Fitting a nanobody to a bacterial DUF3489 protein

Let's begin with a glutamate. It sits beside a lysine in a loop just past a helix, putting opposite charges next to each other at one end of our site. The target is a bacterial DUF3489 domain-containing protein, and the binder is a nanobody. Every structure and effect we discuss is a computed prediction, and none has been checked at the bench.

Here is the target: MTTPQTKKQTPKTETKADMPKITKKALVQSLLEAEKGVTIEGIAKQTNWQNHTVRGHLSTMKKNNIVITSERIDGERRYFIKK

And here is the starting nanobody: QVQLVESGGALVQPGGSLRLSCAASGFTVRYSAMRWYRQAPGKEREWVAAILPFTDYTTYEDSVKGRFTISRDDARNTVYLQMNSLKPEDTAVYYCAAREAAVLNGGLIILGNDHWGQGTQVTVSS

Predicted structure:
């Protein structure tokens, strides 16, 4: 009984050479959808923004009718897009 | 063709450890919100842990924080749930769920509904 030795050529994927470029705005929205929220510092780290830029962006999101809430958890203020 | 296959569920004694795996095909786990849920008999399914797309950001439900760790292996396109210090109340069917995202014109778009695996049974009993 011969065993098939040939592996099929893996299908070409778009995930390596063509890694999609996500905007910082979309990245911030993804972080704010975390079940336990995100800190200003967490957003800054993921975006490579300064804290004041993060705060300004959150303010702009609120002006565009995105509901962002916050609460203090274990000494840290965490932000949410929440319902 | 999208598929999620959980594995690693077993019967263990209290205080034990297990690692669950969720092997994905047909999409890229790094570009997806990957979540673990669990459902005990007669109870509603509850969220356990998540790892967010395009980031290494993880979050946990309060009762498992410090005991469970979600992780992602981009090369294997697989998500894990390391469960330590298991308790009888952790007994449940554990489900892996994915919500794909993609980048269109630099923005993040959500692609359709969640994908679910079939579940893997974890039983913690003496």
């Amino acid at each position: 009984m011969t065993t098939p030795q040939t592996k099929k050529q893996t299908p070409k994927t778009e995930t390596k050479a063509d890694m999609p470029k996500i905007t910082k705005k979309a990245l911030v929205q993804s972080l704010l959808e975390a079940e336990k929220g995100v800190t200003i510092e967490g957003i800054a780290k993921q975006t490579n923004w300064q804290n004041h830029t993060v705060r300004g962006h959150l303010s702009t999101m609120k002006k565009n009718n995105i509901v962002i809430t916050s609460e203090r958890i274990d000494g840290e203020r965490r932000y949410f897009i929440k319902k | 063709q999208v598929q999620l296959v959980e594995s690693g569920g077993a019967l263990v004694q209290p205080g034990g450890s297990l690692r669950l795996s969720c092997a994905a095909s047909g999409f890229t786990v790094r570009y997806s919100a990957m979540r673990w849920y669990r459902q005990a008999p007669g109870k509603e399914r509850e969220w356990v842990a998540a790892i967010l797309p395009f980031t290494d950001y993880t979050t946990y439900e309060d009762s498992v924080k410090g005991r469970f760790t979600i992780s992602r292996d981009d090369a294997r396109n697989t998500v894990y749930l390391q469960m330590n210090s298991l308790k009888p109340e952790d007994t449940a069917v554990y489900y892996c769920a994915a919500r794909e995202a993609a980048v269109l014109n630099g923005g993040l778009i959500i692609l359709g509904n969640d994908h679910w695996g079939q579940g893997t049974q974890v039983t913690v009993s003496s």

Numbering runs sequentially along each chain, with no antibody scheme. At the outset, the nanobody's R35 forms a salt bridge with that glutamate, target E35, and its D62 pairs with target K36. Its CDR2 and CDR3 loops lie against the helix and the flanking loops. Each design mutates the best nanobody so far, which we call the incumbent.

We start in CDR2 with L52D and T55Q. The leucine rests against target L31 and A34, while the threonine grazes target L27. Predicted affinity falls. No reliable pose emerges, so we can only infer a cause: a carboxylate may be costly on that nonpolar patch, though the glutamine could also contribute.

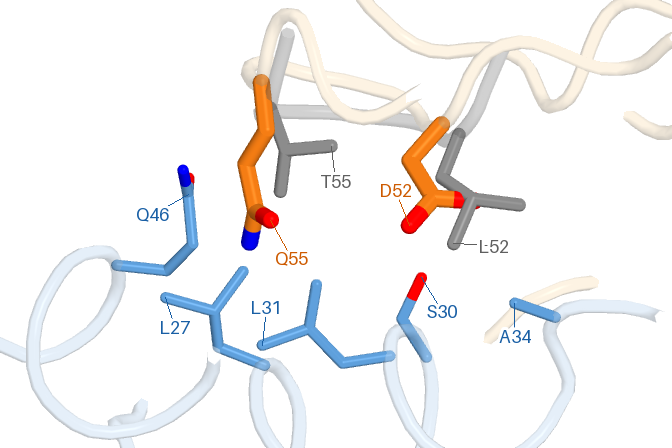
L52D and T55Q are overlaid on the earlier pose, with old side chains gray, new ones orange, and target L27, S30, L31, A34 and Q46 blue. Throughout, dashed lines are the polar contacts of just the one model drawn; the text counts only contacts that most of the models share.

Next comes V103Y, in CDR3, where the valine leans on target P20. The calculation disfavors it and cannot place the nanobody with confidence. Perhaps an aromatic ring needs more room than this spot offers.

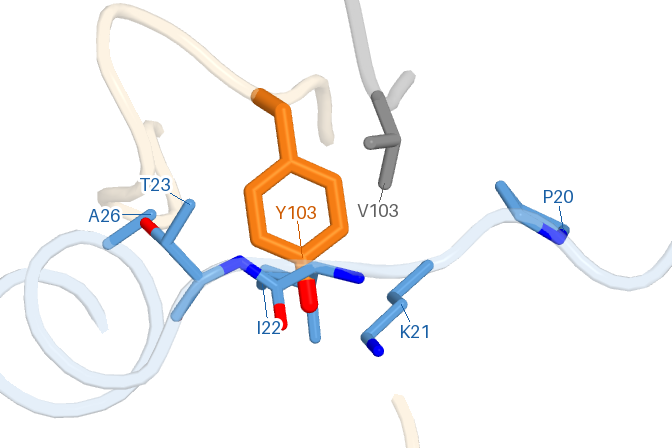
V103Y is overlaid on the earlier pose near target P20, I22 and A26.

Now take L52Q with D56T. The leucine touches target L31 and A34, and the aspartate has no lasting partner. Predicted affinity rises sharply, making this the incumbent. Q52 lies against target S30 and A34 and hydrogen-bonds to the S30 backbone, while T56 bonds to target Q46 through both backbone and side chain. These polar links plausibly anchor CDR2, but we cannot divide the credit.

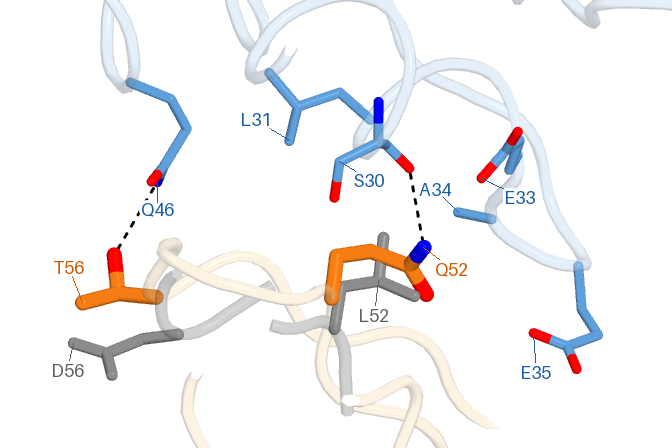
L52Q and D56T appear with target S30, L31, A34 and Q46.

The next design pairs Q52L with V103F, replacing the glutamine bonded to target S30 and the valine on target P20. It is strongly disfavored by the calculation, and its pose is uncertain. Leucine cannot make glutamine's hydrogen bond, and position 103 again carries a ring, so either could be responsible.

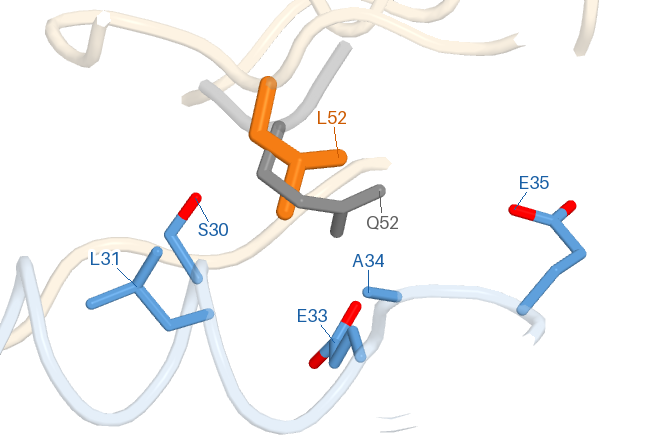
Q52L is shown beside target S30, L31 and A34.

What about A102T, at a CDR3 alanine with no persistent target contact? Predicted affinity holds about level, and the incumbent stays. The threonine finds no partner either, which probably explains the indifference.

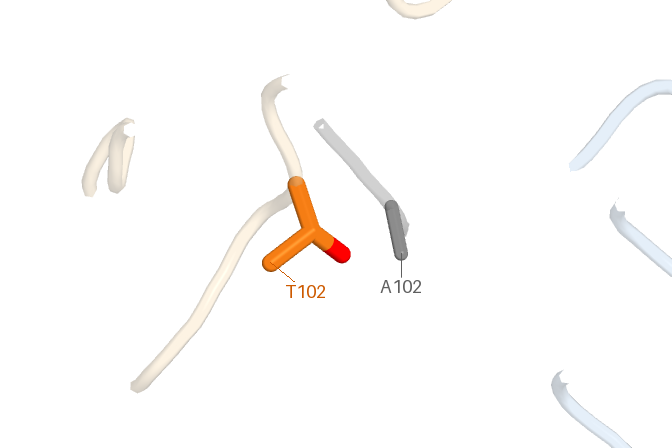
A102T is shown with the old binder overlaid on the new pose and no target residue in range.

In CDR1, Y31F takes the hydroxyl off a tyrosine that now rests on target P20. The calculation has no real preference, so we keep tyrosine. Phenylalanine meets the same proline, suggesting that the ring supplies this contact.

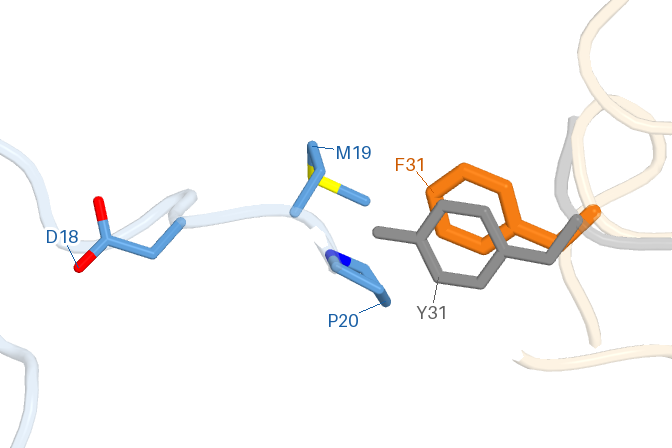
Y31F appears beside target D18, M19 and P20.

T55S removes a methyl group from a CDR2 threonine lying against target L27 and L31. This design is favored by the calculation and becomes the incumbent. The serine contacts target Q46. Elsewhere, nanobody Q52 gains target L31 and nanobody L108 gains target I22, although nanobody P53 loses a backbone hydrogen bond to target S30. The gain may come from this resettling of the neighbors.

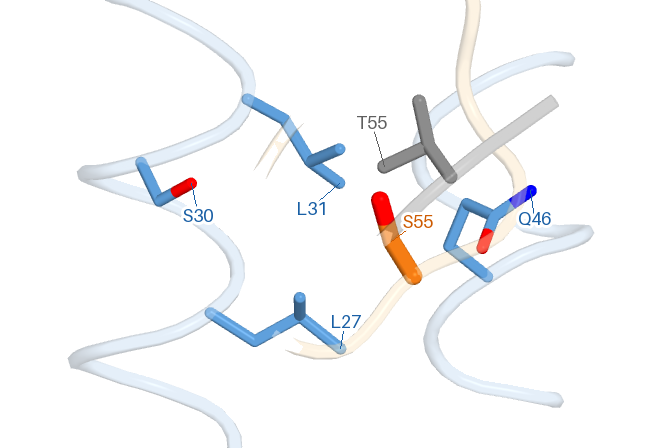
T55S is shown among target L27, S30, L31 and Q46.

Nearby, Y57E replaces a tyrosine that touches target L31, A34, V38 and Q46 and hydrogen-bonds to target R78 and the G37 backbone. Predicted affinity falls steeply, with no dependable pose. You might expect glutamate to suit that arginine, but it probably cannot replace a ring spread across nonpolar surface.

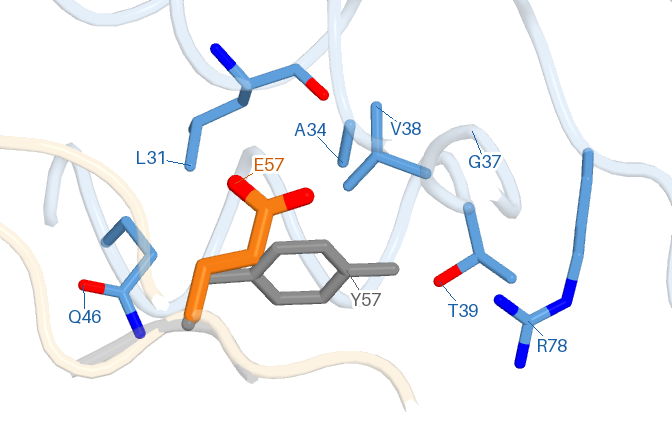
Y57E is overlaid on the earlier pose near target L31, A34, G37, V38, Q46 and R78.

Back in CDR1, Y31F comes with R35L. The tyrosine sits on target P20, and the arginine makes the salt bridge to target E35. The calculation heavily disfavors the pair and settles on no clear pose. Since Y31F alone was neutral earlier, suspicion falls on losing the charge pair.

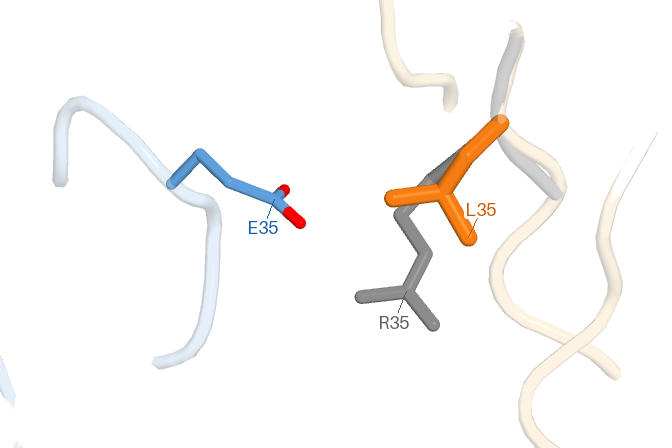
R35L is overlaid on the earlier pose opposite target E35.

Consider Q52W with E100I. The glutamine bonds to the target's S30 backbone and touches its L31 and A34, while the CDR3 glutamate has no regular contact. We see a large fall in predicted affinity. Tryptophan lies on target E33 and A34 without that hydrogen bond, I100 stays unengaged, and nanobody W47 loses target E35. Bulk at position 52 is the likelier cause, though it is not isolated.

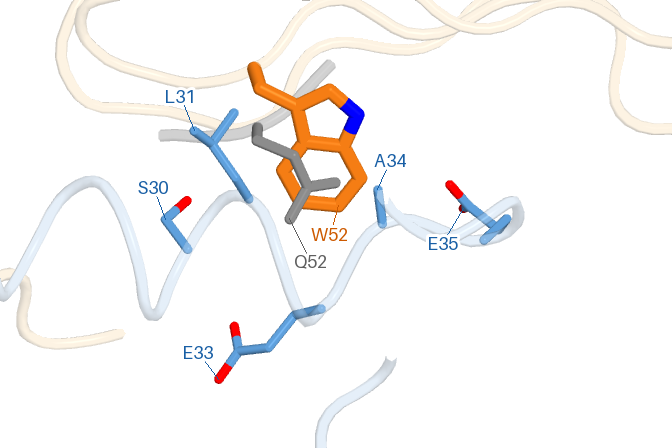
Q52W appears with target S30, E33, A34 and E35.

R30F in CDR1 and I110L in CDR3 both change residues with no sustained hold on the target. Predicted affinity rises, and we carry both forward. Neither new side chain engages the target steadily. However, nanobody P53 regains its bond to target S30, nanobody Q52 trades target L31 for S30, and nanobody F54 reaches target A26, while nanobody V103 leaves target P20. The effect looks indirect, and the contacts do not tell us how it arises.

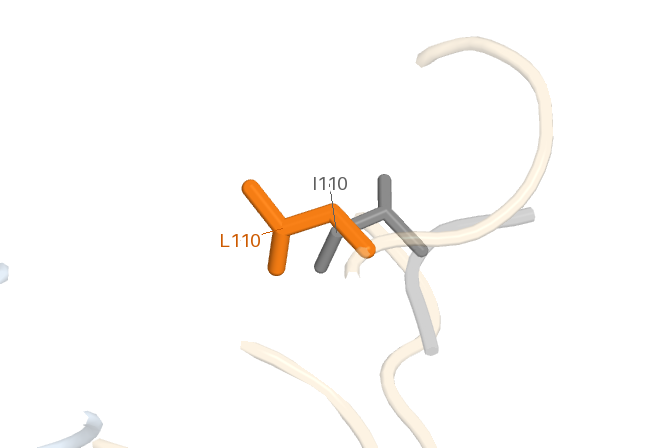
I110L is shown with no target residue close enough to draw.

Now Y31F is combined with G107N. The tyrosine currently covers target M19, P20 and I22, and the CDR3 glycine brushes target T23, K25, A26 and Q29. Predicted affinity is essentially unchanged, so neither mutation is kept. N107 adds a hydrogen bond to target Q29, while F31 retains target M19 and I22 but loses P20. The changes may cancel, or both may matter little.

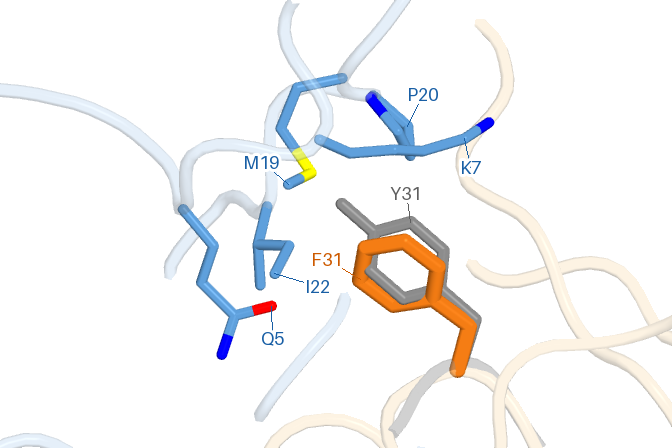
Y31F is shown near target M19, P20 and I22.

Another pairing is Y31W with G106H. The tyrosine covers that same patch, and this CDR3 glycine uses its backbone to hydrogen-bond with target T23 and the A26 backbone. The design is strongly disfavored by the calculation. The pose shifts: W31 lies on target D18, M19 and P20, H106 merely skims target K25, and CDR2 loses contacts along the helix. Either larger residue could be displacing the nanobody.

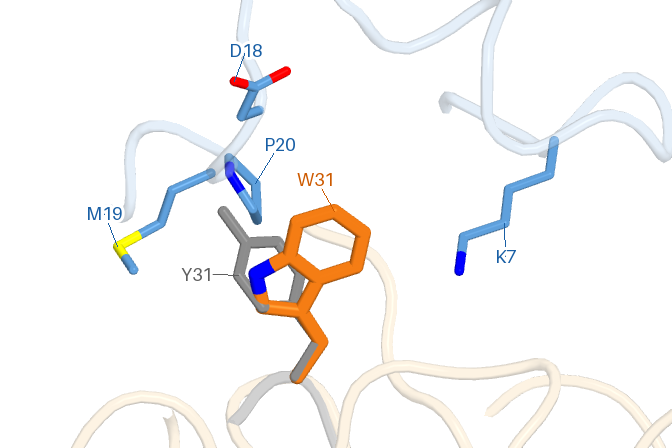
Y31W appears near target D18, M19 and P20, with the old binder overlaid on the new pose.

Then we have Y57F with G106Y, changing the tyrosine bonded to target G37 and R78 and the glycine bonded to target T23 and A26. Predicted affinity falls a long way. F57 preserves the ring's packing, but the hydrogen bonds disappear at both positions, and either loss could matter.

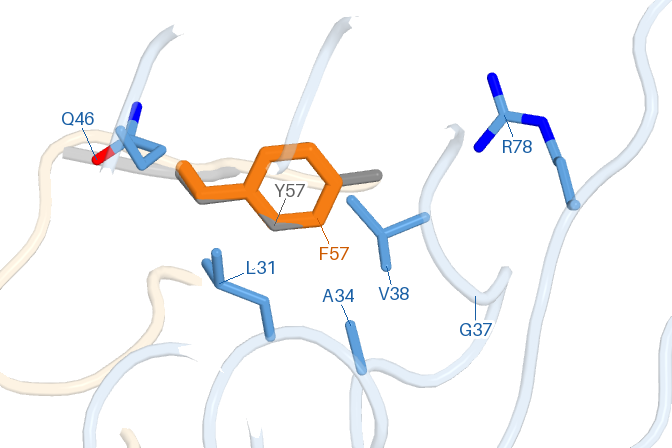
Y57F is shown with target L31, A34, G37, V38, Q46 and R78.

G106Y by itself alters only the glycine that bonds to target T23 and A26. The calculation disfavors it by a wide margin. The tyrosine makes no stable contact, and nanobody Q52 loses its packing against target S30. So this mutation suffices for a large loss, leaving the cost of Y57F unknown. Glycine probably permits a close approach, or a backbone shape, that larger residues cannot manage.

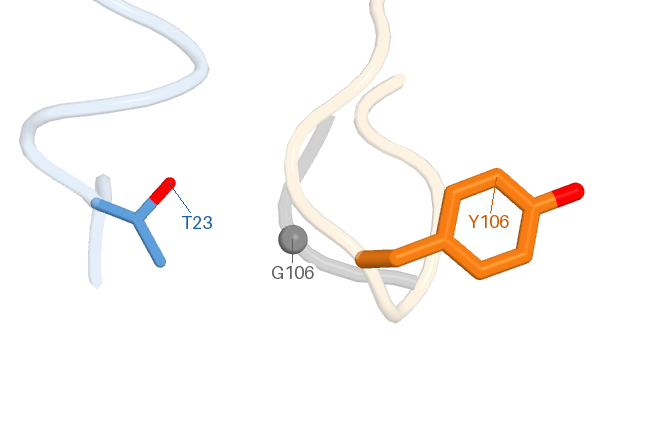
G106Y appears beside target T23.

Returning to CDR2, we try S55V and T59V. The serine now only grazes target L27, L31 and Q46, and the threonine rests on target K36. There is little movement in predicted affinity, and the incumbent stands. V55 presses against target L27 and L31, and V59 adds target A34. Extra nonpolar contact here apparently brings no net benefit.

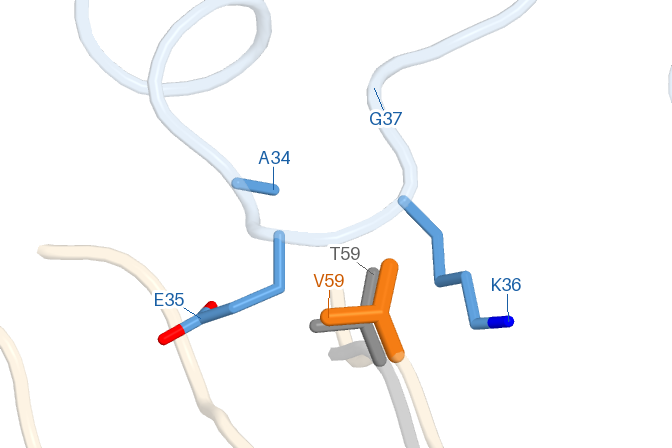
T59V is shown alongside target A34, E35, K36 and G37.

S55T with G106W changes that lightly engaged serine and the glycine bonded to target T23 and A26. Predicted affinity falls. Threonine recovers its contacts with target L27 and L31, but tryptophan only brushes target K25 and Q29, and nanobody P53 and F54 lose some packing on the helix. The missing backbone bonds are a likely cause, though undoing T55S may also cost something.

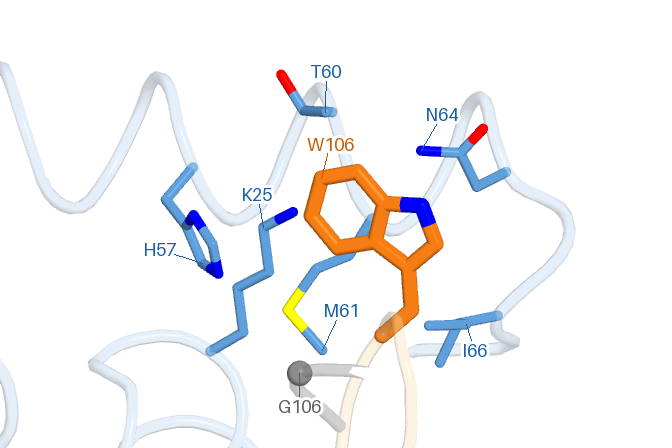
G106W appears near target K25, H57, T60 and M61, with the old binder overlaid on the new pose.

Within CDR3, V103I and G106P replace the valine now touching target I22 and A26 and the same backbone-bonded glycine. This design is disfavored by the calculation. I103 contacts target P20 instead, P106 scarcely reaches target K25, and nanobody L108 loses its contact with target A26 and its bond to target Q29. Proline has a constrained backbone and no amide hydrogen, which could explain this, although isoleucine may share the blame.

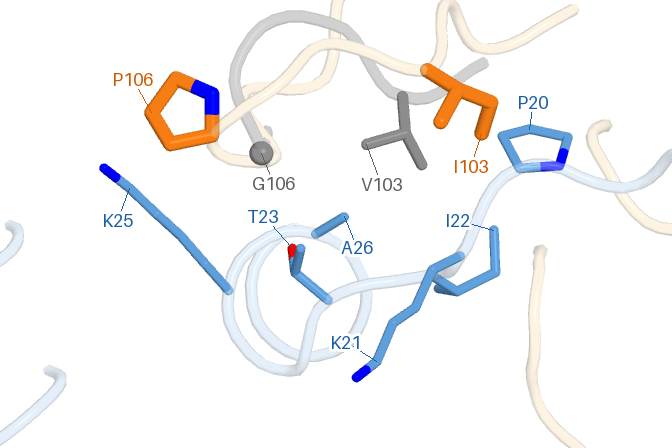
V103I and G106P are shown with target P20, I22, T23, K25 and A26.

The best design overall therefore carries R30F, L52Q, T55S, D56T and I110L. Its predicted affinity is far above that of the start, and its interface is modelled with confidence.

Here is its sequence: QVQLVESGGALVQPGGSLRLSCAASGFTVFYSAMRWYRQAPGKEREWVAAIQPFSTYTTYEDSVKGRFTISRDDARNTVYLQMNSLKPEDTAVYYCAAREAAVLNGGLILLGNDHWGQGTQVTVSS

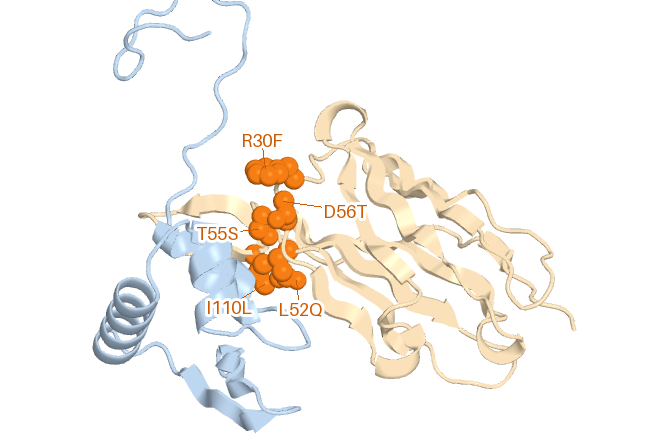
The whole final complex has the target in pale blue, the nanobody in pale orange, and side chains that differ from the start as orange spheres.

So what does this target want? In CDR2, the predictions favor glutamine at 52 together with threonine at 56, offering hydrogen bonds to the target's S30 backbone and Q46. They favor a small serine at 55, and tyrosine at 57 with its ring across target L31, A34 and V38. On either side, they favor arginine at 35 facing target E35, and glycine at 106 bonding to target T23 and A26. Nanobody position 31 accepts tyrosine or phenylalanine, a compact valine suits 103, and F30 with L110 seems to help indirectly.

The predictions argue most directly against glutamate at 57 and tyrosine at 103 or 106. From the paired mutations, they also caution against other bulky residues or proline at 106, aspartate or tryptophan at 52, and removing the positive charge that meets the glutamate we began with.